# Side-chain swaps in a minibinder against a LiaF domain-containing protein

The target is a LiaF domain-containing protein from an unclassified Mucilaginibacter.

Target sequence, possibly a single domain: MTDNYINTTAIFGEVKKHILSKDFQFGQLTNVFGKTTVDFSNADINGAVILDSTQLFGEIRIKVPADWHVISEVTNIFMIVDDIRRNPYVNIDNHKTLILRGVGIFASIKIID

Starting minibinder: SEEEERRYKRRILRYFRLMLERVKERFGEEIGEEAEELVEELAEELEEVDEEEIDEVVARIARKIARMIVEKYKERGEDSLEELARRRRRRR

The two are predicted to dock like this:
Amino acid sequence: MTDNYINTTAIFGEVKKHILSKDFQFGQLTNVFGKTTVDFSNADINGAVILDSTQLFGEIRIKVPADWHVISEVTNIFMIVDDIRRNPYVNIDNHKTLILRGVGIFASIKIID
Amino acid sequence: SEEEERRYKRRILRYFRLMLERVKERFGEEIGEEAEELVEELAEELEEVDEEEIDEVVARIARKIARMIVEKYKERGEDSLEELARRRRRRR
Repeated sequence: MTDNYINTTAIFGEVKKHILSKDFQFGQLTNVFGKTTVDFSNADINGAVILDSTQLFGEIRIKVPADWHVISEVTNIFMIVDDIRRNPYVNIDNHKTLILRGVGIFASIKIID
Repeated sequence: SEEEERRYKRRILRYFRLMLERVKERFGEEIGEEAEELVEELAEELEEVDEEEIDEVVARIARKIARMIVEKYKERGEDSLEELARRRRRRR
């Protein structure tokens, strides 16, 4: 069964999640002293969905299809969100939006393709 | 094994206590003391839980710590803005 919701916790080390849902709805990530990778390359969403993260001393990498919008609403003092996807010719008018929410201290989120 | 579980719990607490030093340095003693209270809560809860519950307890306490730090730091910013506003009124 494909899950439309995820709740993933990484404590020390690395955790990788592949999202296979074609109607992904919501995710919650917790990363404490570790590294988490979430891969949406084979996933799909219908409209706007929320990925809520909490980090202490960590890094989250999110592989997002080039035609999704990513909006950061993360309230952080020291969590850097960096979207480094490079596809200047992609038409992104499909209303697919990943909204990043949550809180981080001494942490980062990197959006990659 | 039970020994691996105890080592895991000890490692978790050691890293959280190292984090407390950084929190105090970057955010001050008041925020550090509140974070320390939450780490004490973590230590107490870890003593009472089995291996399969450890990660959930850690995740929950980590969220509490992170949210508390953000809230307290934002309150400092709001207080600073109020102080600036009072200074401007005094000049006028």

All structures and outcomes here are computed predictions about the binding interface, and none is measured.

## Tyr73 to Phe

Binder Tyr73, on helix 3, rests against the target's loop residue Ile77, and swapping it for Phe removes its hydroxyl. Predicted binding after the swap is about the same, so the starting design remains the incumbent, the best design so far.

The new ring meets target Phe78 instead, and binder Asp55 loses its contact with target Ile11. Trading one nonpolar neighbour for another appears to bring no net benefit.

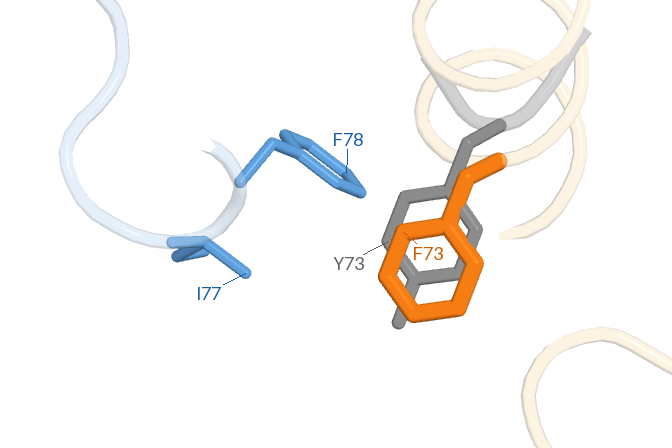
Binder Tyr73 to Phe beside target Ile77 and Phe78, with the old side chain gray, the new one orange and target residues blue. Dashes in these pictures mark polar contacts in a single prediction; a bond that most other predictions lack is treated as absent in the text.

## Tyr15 to Phe

On helix 1, binder Tyr15 lies against target Phe12 and Phe33, both in loops. If Tyr15 to Phe is tested, it is expected to come out far behind the incumbent.

The variant cannot be placed on the target with confidence and is dropped. The tyrosine's contacts, all of them packing, do not explain why losing a hydroxyl costs so much.

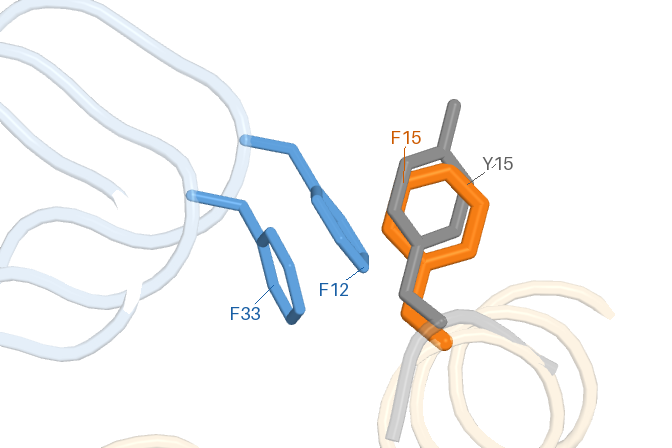
Binder Tyr15 to Phe, with target Phe12 and Phe33.

## Lysine and alanines: Arg26 to Lys, Asp55 to Ala and Leu84 to Ala

Binder Arg26, on helix 1, touches target Phe106. On binder helix 3, Asp55 sits against target Ile11, while Leu84 has no lasting contact. The three swaps are predicted to render the binder more potent at binding the target, and this variant becomes the incumbent.

Lys26 keeps target Phe106 as its partner, Ala55 now meets target Thr9, and Ala84 stays out of the interface. Alanine favors helices, and at position 55 it may also spare the cost of holding a carboxylate against a nonpolar side chain. The swaps arrive together, however, so none can take the credit alone.

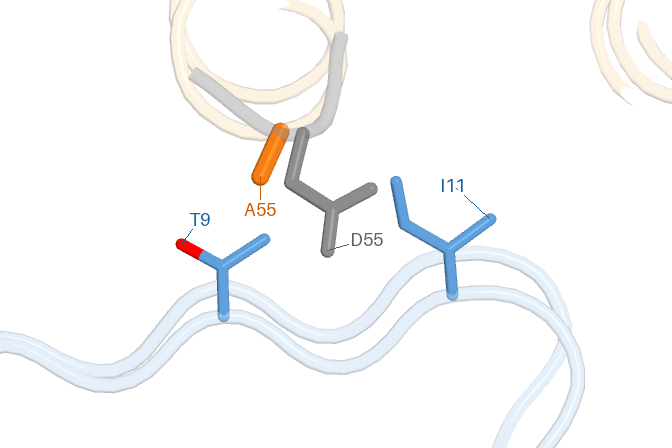
Binder Asp55 to Ala, with target Thr9 and Ile11.

## Ile12 to Met, Lys26 to Arg and Tyr73 to Asn

In the incumbent, Ile12 touches target Phe12, Lys26 touches target Phe106, and Tyr73 reaches both target Ile77 and Phe78. Modelled binding after these swaps is much weaker, and none is kept.

No reliable complex emerges. Arginine occupies position 26 in the starting design, so suspicion falls more on the other swaps: methionine is more flexible than isoleucine, and small, polar asparagine is a poor substitute for a ring against a hydrophobic loop.

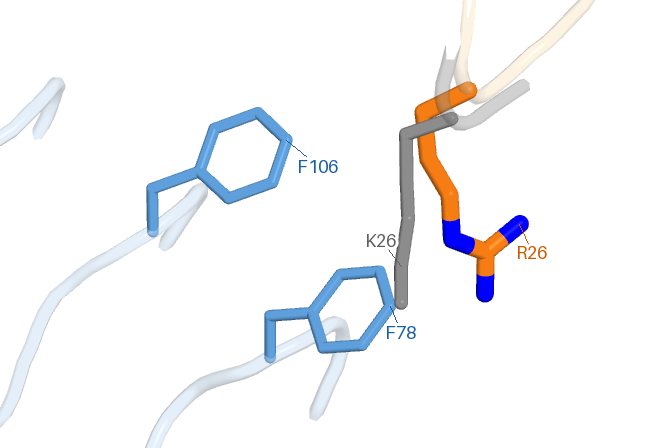
Binder Lys26 to Arg, with target Phe78 and Phe106.

## Ala59 to Leu

Binder Ala59, on helix 3, sets its methyl group against Thr30 in a target strand. In a test, Ala59 to Leu is predicted to fall far behind the incumbent, so alanine stays.

How the variant would sit on the target is uncertain. A helix lying close to a strand leaves little room, and leucine's bulk probably holds the two surfaces apart.

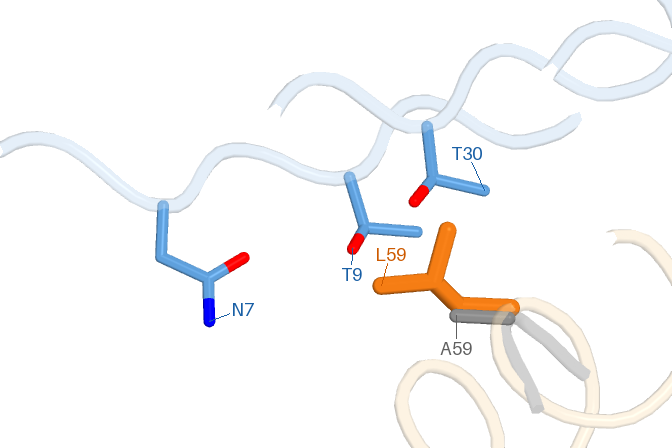
Binder Ala59 to Leu, laid onto the earlier design's pose, with target Asn7, Thr9 and Thr30.

## Arg11 to Glu

Binder Arg11, on helix 1, lies against target Phe12, and glutamate reverses its charge. By prediction, the swap makes the binder less potent than the incumbent, and it is set aside.

Glu11 still touches the same ring, so the difference may lie in the kind of contact. An electron-rich aromatic face generally suits a long, positive side chain better than a shorter, negative one.

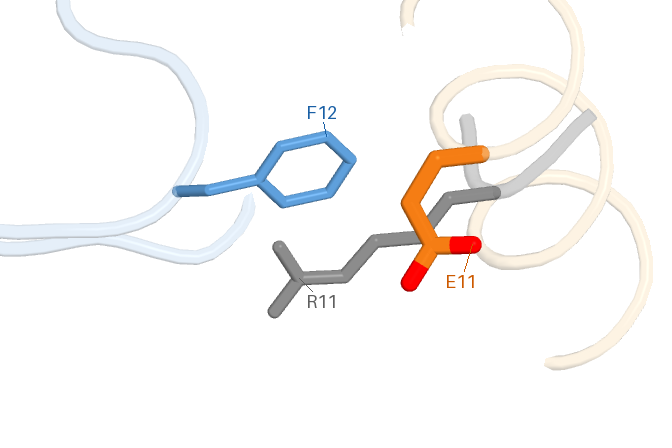
Binder Arg11 to Glu, with target Phe12.

## Ile12 to Tyr, Phe16 to Leu and Tyr73 to Val

Binder Ile12 contacts target Phe12, binder Phe16 covers target Val32, Phe33 and Leu56, and binder Tyr73 meets target Ile77 and Phe78. Computed binding after the three swaps is far weaker, and the incumbent stands.

The variant has no trustworthy bound arrangement. Tyrosine may crowd position 12, while the smaller residues at 16 and 73 may leave gaps, but these effects cannot be separated.

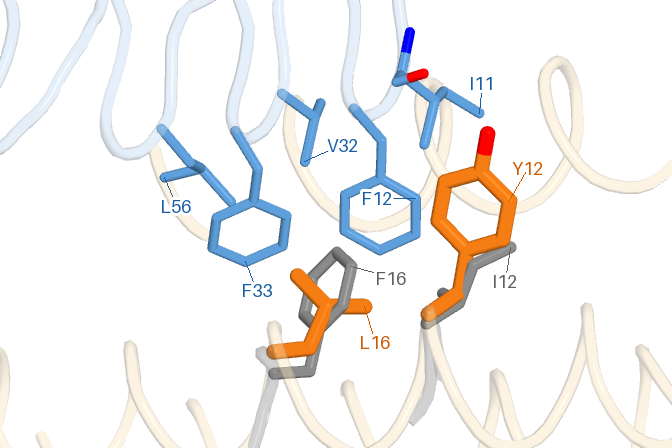
Binder Phe16 to Leu and Ile12 to Tyr, laid onto the earlier design's pose, with target Ile11, Phe12, Val32, Phe33 and Leu56.

## Arg22 to Gly

Binder Arg22, on helix 1, lies against the target's loop residues Phe57 and Phe106. Should Arg22 to Gly be tested, it is expected to trail the incumbent by a wide margin, so it is not carried forward.

Gly22 makes no lasting contact, and the change spreads. Binder Met19 loses target Leu56, binder Tyr73 loses target Phe78, and binder Val70 shifts from target Val103 to Ile77, which binder Phe27 now also touches. Removing the side chain likely uncovers the target's rings, and glycine may loosen the helix too.

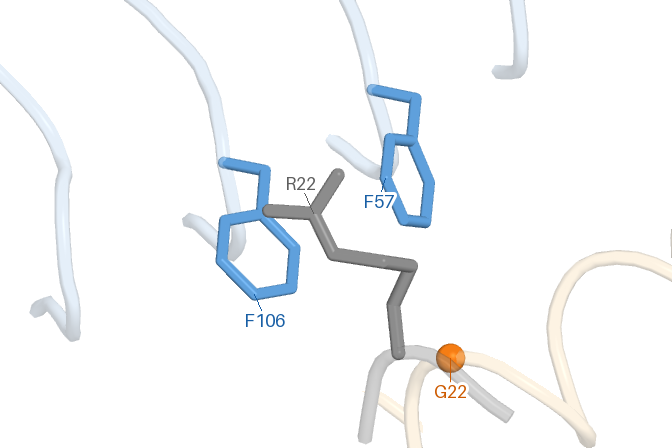
Binder Arg22 to Gly, with target Phe57 and Phe106.

## Met19 to Phe

Binder Met19, on helix 1, touches target Leu56 and Phe57. Met19 to Phe is predicted to render the binder more potent, and the variant takes over as incumbent.

Phe19 keeps those partners and adds target Phe33, Ile105 and Phe106. A broad, rigid ring seems to fill this hydrophobic patch more completely than a slender methionine, bridging the target's strand residues and aromatic loops. As the only swap made, it accounts for the gain.

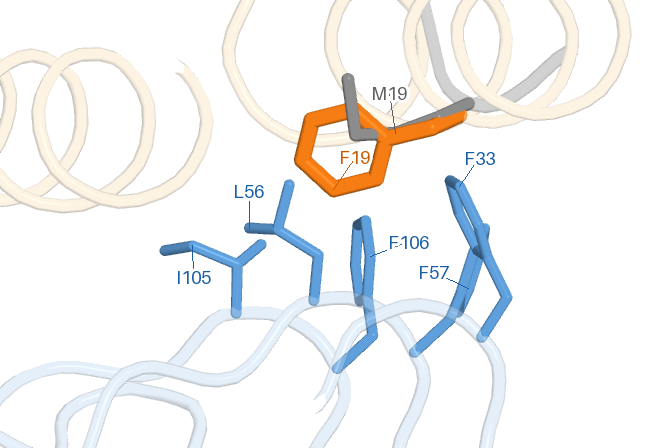
Binder Met19 to Phe, with target Phe33, Leu56, Phe57, Ile105 and Phe106.

## Tyr15 to Gly

Binder Tyr15, a helical turn from Phe19, still rests on target Phe12 and Phe33. Predicted binding after Tyr15 to Gly is weaker, and tyrosine is retained.

Gly15 only grazes target Phe33, so lost ring packing is a likely cost. The penalty is milder than for the earlier Tyr15 to Phe, but the incumbent has changed in between, and its interface may now better withstand a swap here.

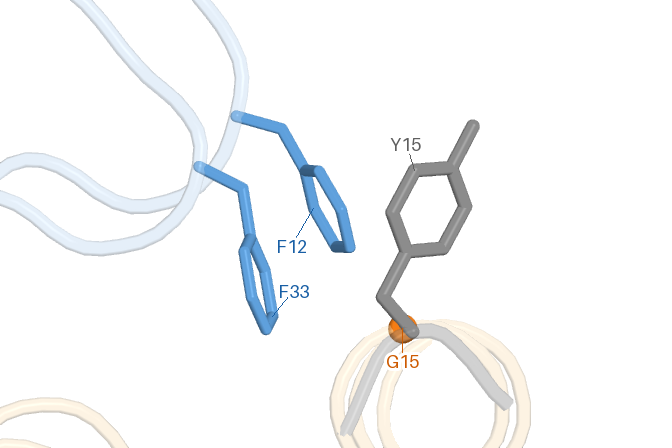
Binder Tyr15 to Gly, with target Phe12 and Phe33.

## Arg22 to Lys, Glu48 to Lys and Arg88 to Ser

Binder Arg22 contacts target Phe57 and Phe106, whereas binder Glu48 (helix 2) and Arg88 (helix 3) have no steady partner on the target. If tested, this variant is expected to come out about level with the incumbent, which keeps its place.

Lys22 meets the same rings, and the other new residues remain out of contact. Lysine, also long and positive, plausibly does the same job as arginine.

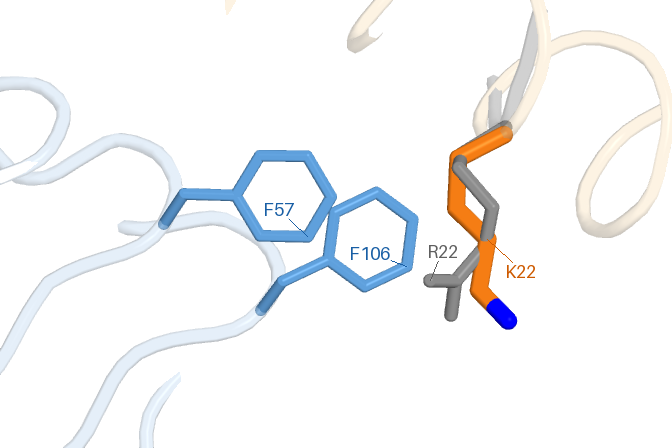
Binder Arg22 to Lys, with target Phe57 and Phe106.

## Arg22 to Lys, Arg87 to Ser and Arg91 to Asn

The same swap beside target Phe57 and Phe106 now comes with changes to binder Arg87 and Arg91, which lie outside the interface near the end of helix 3. Together they are predicted to leave the binder about equally potent, and they are not adopted.

Lys22 again preserves the packing, while Ser87 and Asn91 find no partner. Positive charge at this end of the binder seems to matter little.

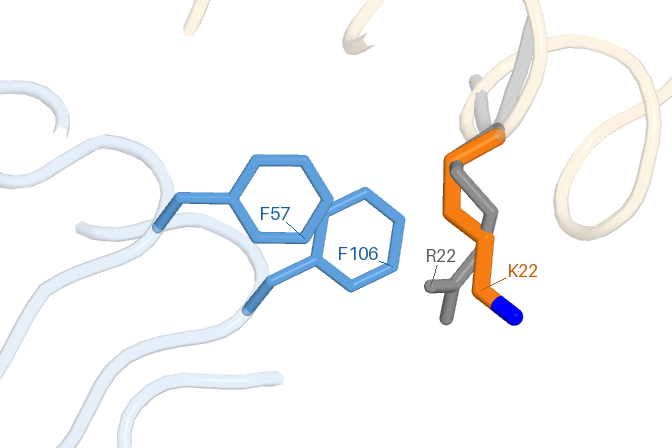
Binder Arg22 to Lys, shown against target Phe57 and Phe106.

## Arg22 to Lys, Glu78 to Gly and Arg88 to Ser

Here the swap at binder Arg22, facing target Phe57 and Phe106, accompanies swaps at binder Glu78 and Arg88, helix 3 residues without steady target contacts. Modelled binding afterward is about the same, and the incumbent is unchanged.

Lys22 holds both rings, and neither Gly78 nor Ser88 engages the target. Glycine may be tolerated at position 78 because it removes no interface packing.

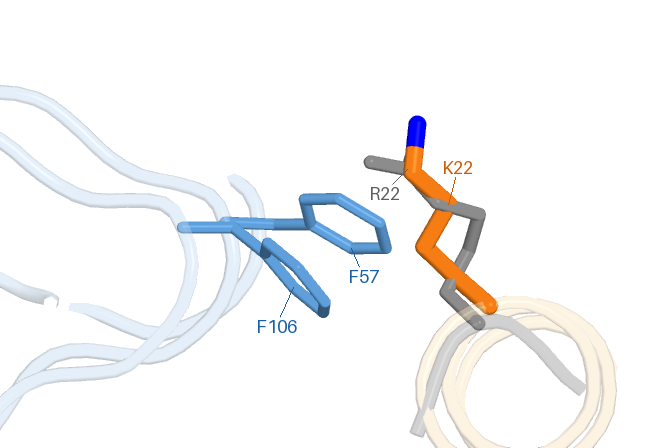
Binder Arg22 to Lys, next to target Phe57 and Phe106.

## Arg22 to Lys

This variant changes only binder Arg22, the neighbour of target Phe57 and Phe106. Tested alone, Arg22 to Lys is expected to finish roughly level with the incumbent, so arginine stays.

Lysine keeps the same partners. Its neutrality in isolation suggests that the accompanying swaps in the previous three variants are also close to neutral, with no hidden gain cancelling a loss.

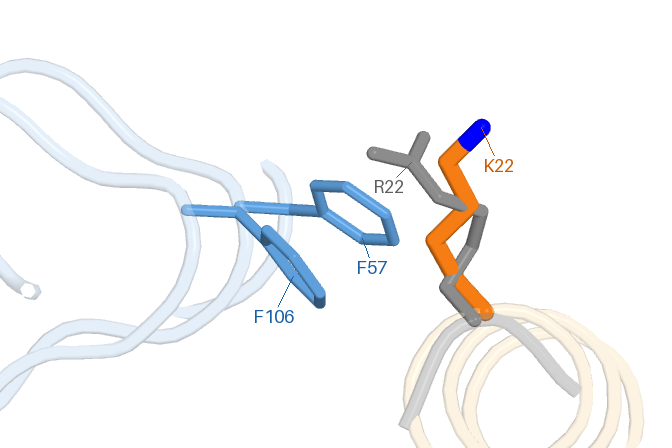
Binder Arg22 to Lys, beside target Phe57 and Phe106.

## Phe16 to Ile, Arg22 to Leu and Arg67 to Phe

Binder Phe16 covers target Val32, Phe33 and Leu56, binder Arg22 touches target Phe57 and Phe106, and binder Arg67, on helix 3, touches target Val103. The swaps are computed to leave the binder about as potent as the incumbent, which is retained.

Ile16 keeps only target Val32, while Leu22 and Phe67 inherit their predecessors' partners. Leucine's fit suggests that position 22 needs a stretch of hydrocarbon more than a charge. A loss at position 16 could, however, be masked by gains from the other swaps.

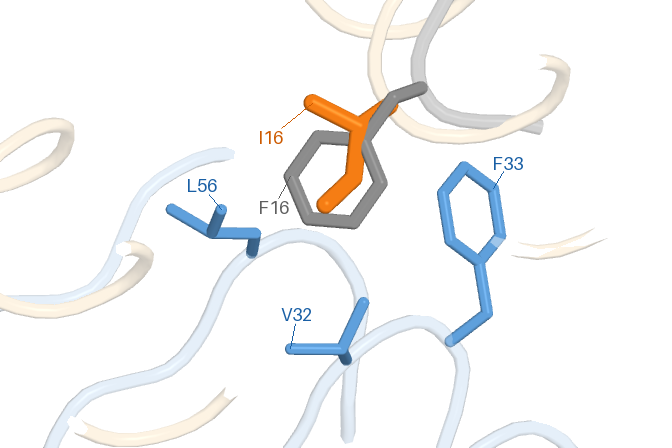
Binder Phe16 to Ile, with target Val32, Phe33 and Leu56.

## Tyr15 to Phe, Ala59 to Gly and Val70 to Gly

Binder Tyr15 lies on target Phe12 and Phe33. On binder helix 3, Ala59 meets target Thr30 and Val70 just brushes target Ile105. Predicted binding after these swaps is weaker, and the incumbent holds.

Phe15 now reaches target Phe12, Val32, Phe33, Leu56 and Phe57, so a modelled complex can form without the hydroxyl. Gly59 only skims target Thr9 and Thr30, as Gly70 does target Thr75, Ile77 and Val103. Binder Phe27 gains target Ile77, and binder Ala55 loses target Thr9. The glycines may weaken helix 3 and its packing, though Tyr15 to Phe, unfavorable alone in the starting design, may share the blame.

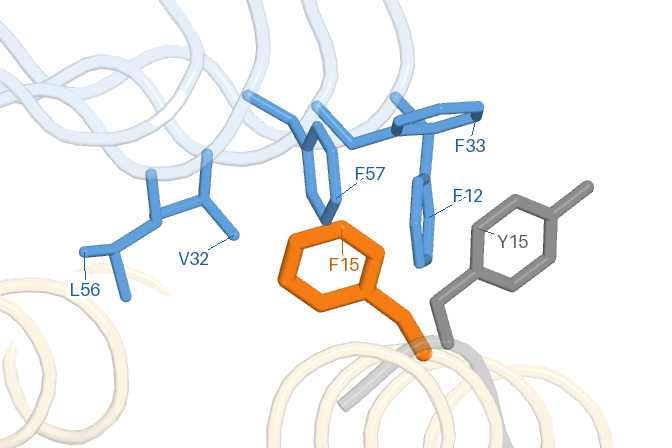
Binder Tyr15 to Phe, with target Phe12, Val32, Phe33, Leu56 and Phe57.

## The final design and what the target wants

The best design overall carries Arg26 to Lys, Asp55 to Ala, Leu84 to Ala and Met19 to Phe. It is predicted to bind far better than the starting design, and its interface is modelled with confidence.

Final sequence: SEEEERRYKRRILRYFRLFLERVKEKFGEEIGEEAEELVEELAEELEEVDEEEIAEVVARIARKIARMIVEKYKERGEDSLEEAARRRRRRR

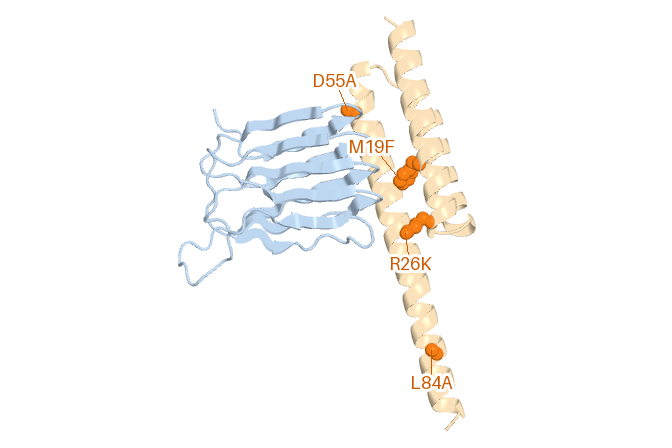
The whole final complex, with the target pale blue, the binder pale orange and side chains that differ from the start as orange spheres.

The predictions favor a binder that covers the target's loop phenylalanines and the nonpolar strand residues beside them. On binder helix 1, that means aromatic rings at Tyr15, Phe16 and Phe19, together spanning target Phe12, Val32, Phe33, Leu56, Phe57, Ile105 and Phe106. The evidence is clearest for Phe19, whereas position 16 accepts isoleucine in one combination. Binder Tyr8, Arg11 and Ile12 gather around target Phe12, with arginine preferred to glutamate at 11. Binder position 22 needs a side chain that reaches target Phe57 and Phe106, such as arginine, lysine or apparently leucine, and binder Lys26 and Phe27 extend the cover over target Phe106 and Phe78.

On binder helix 3, the favored design sets small alanines at 55, 59, 62 and 66 against the target's strands, with Val58 and Ile69 adding nonpolar packing and a ring at 73 meeting target Ile77 and Phe78. The predictions argue against bulk at binder position 59, against glycine at 15 or 22, and against replacing Ile12 and Tyr73 together. Changes to charged residues outside the interface offer no evident gain.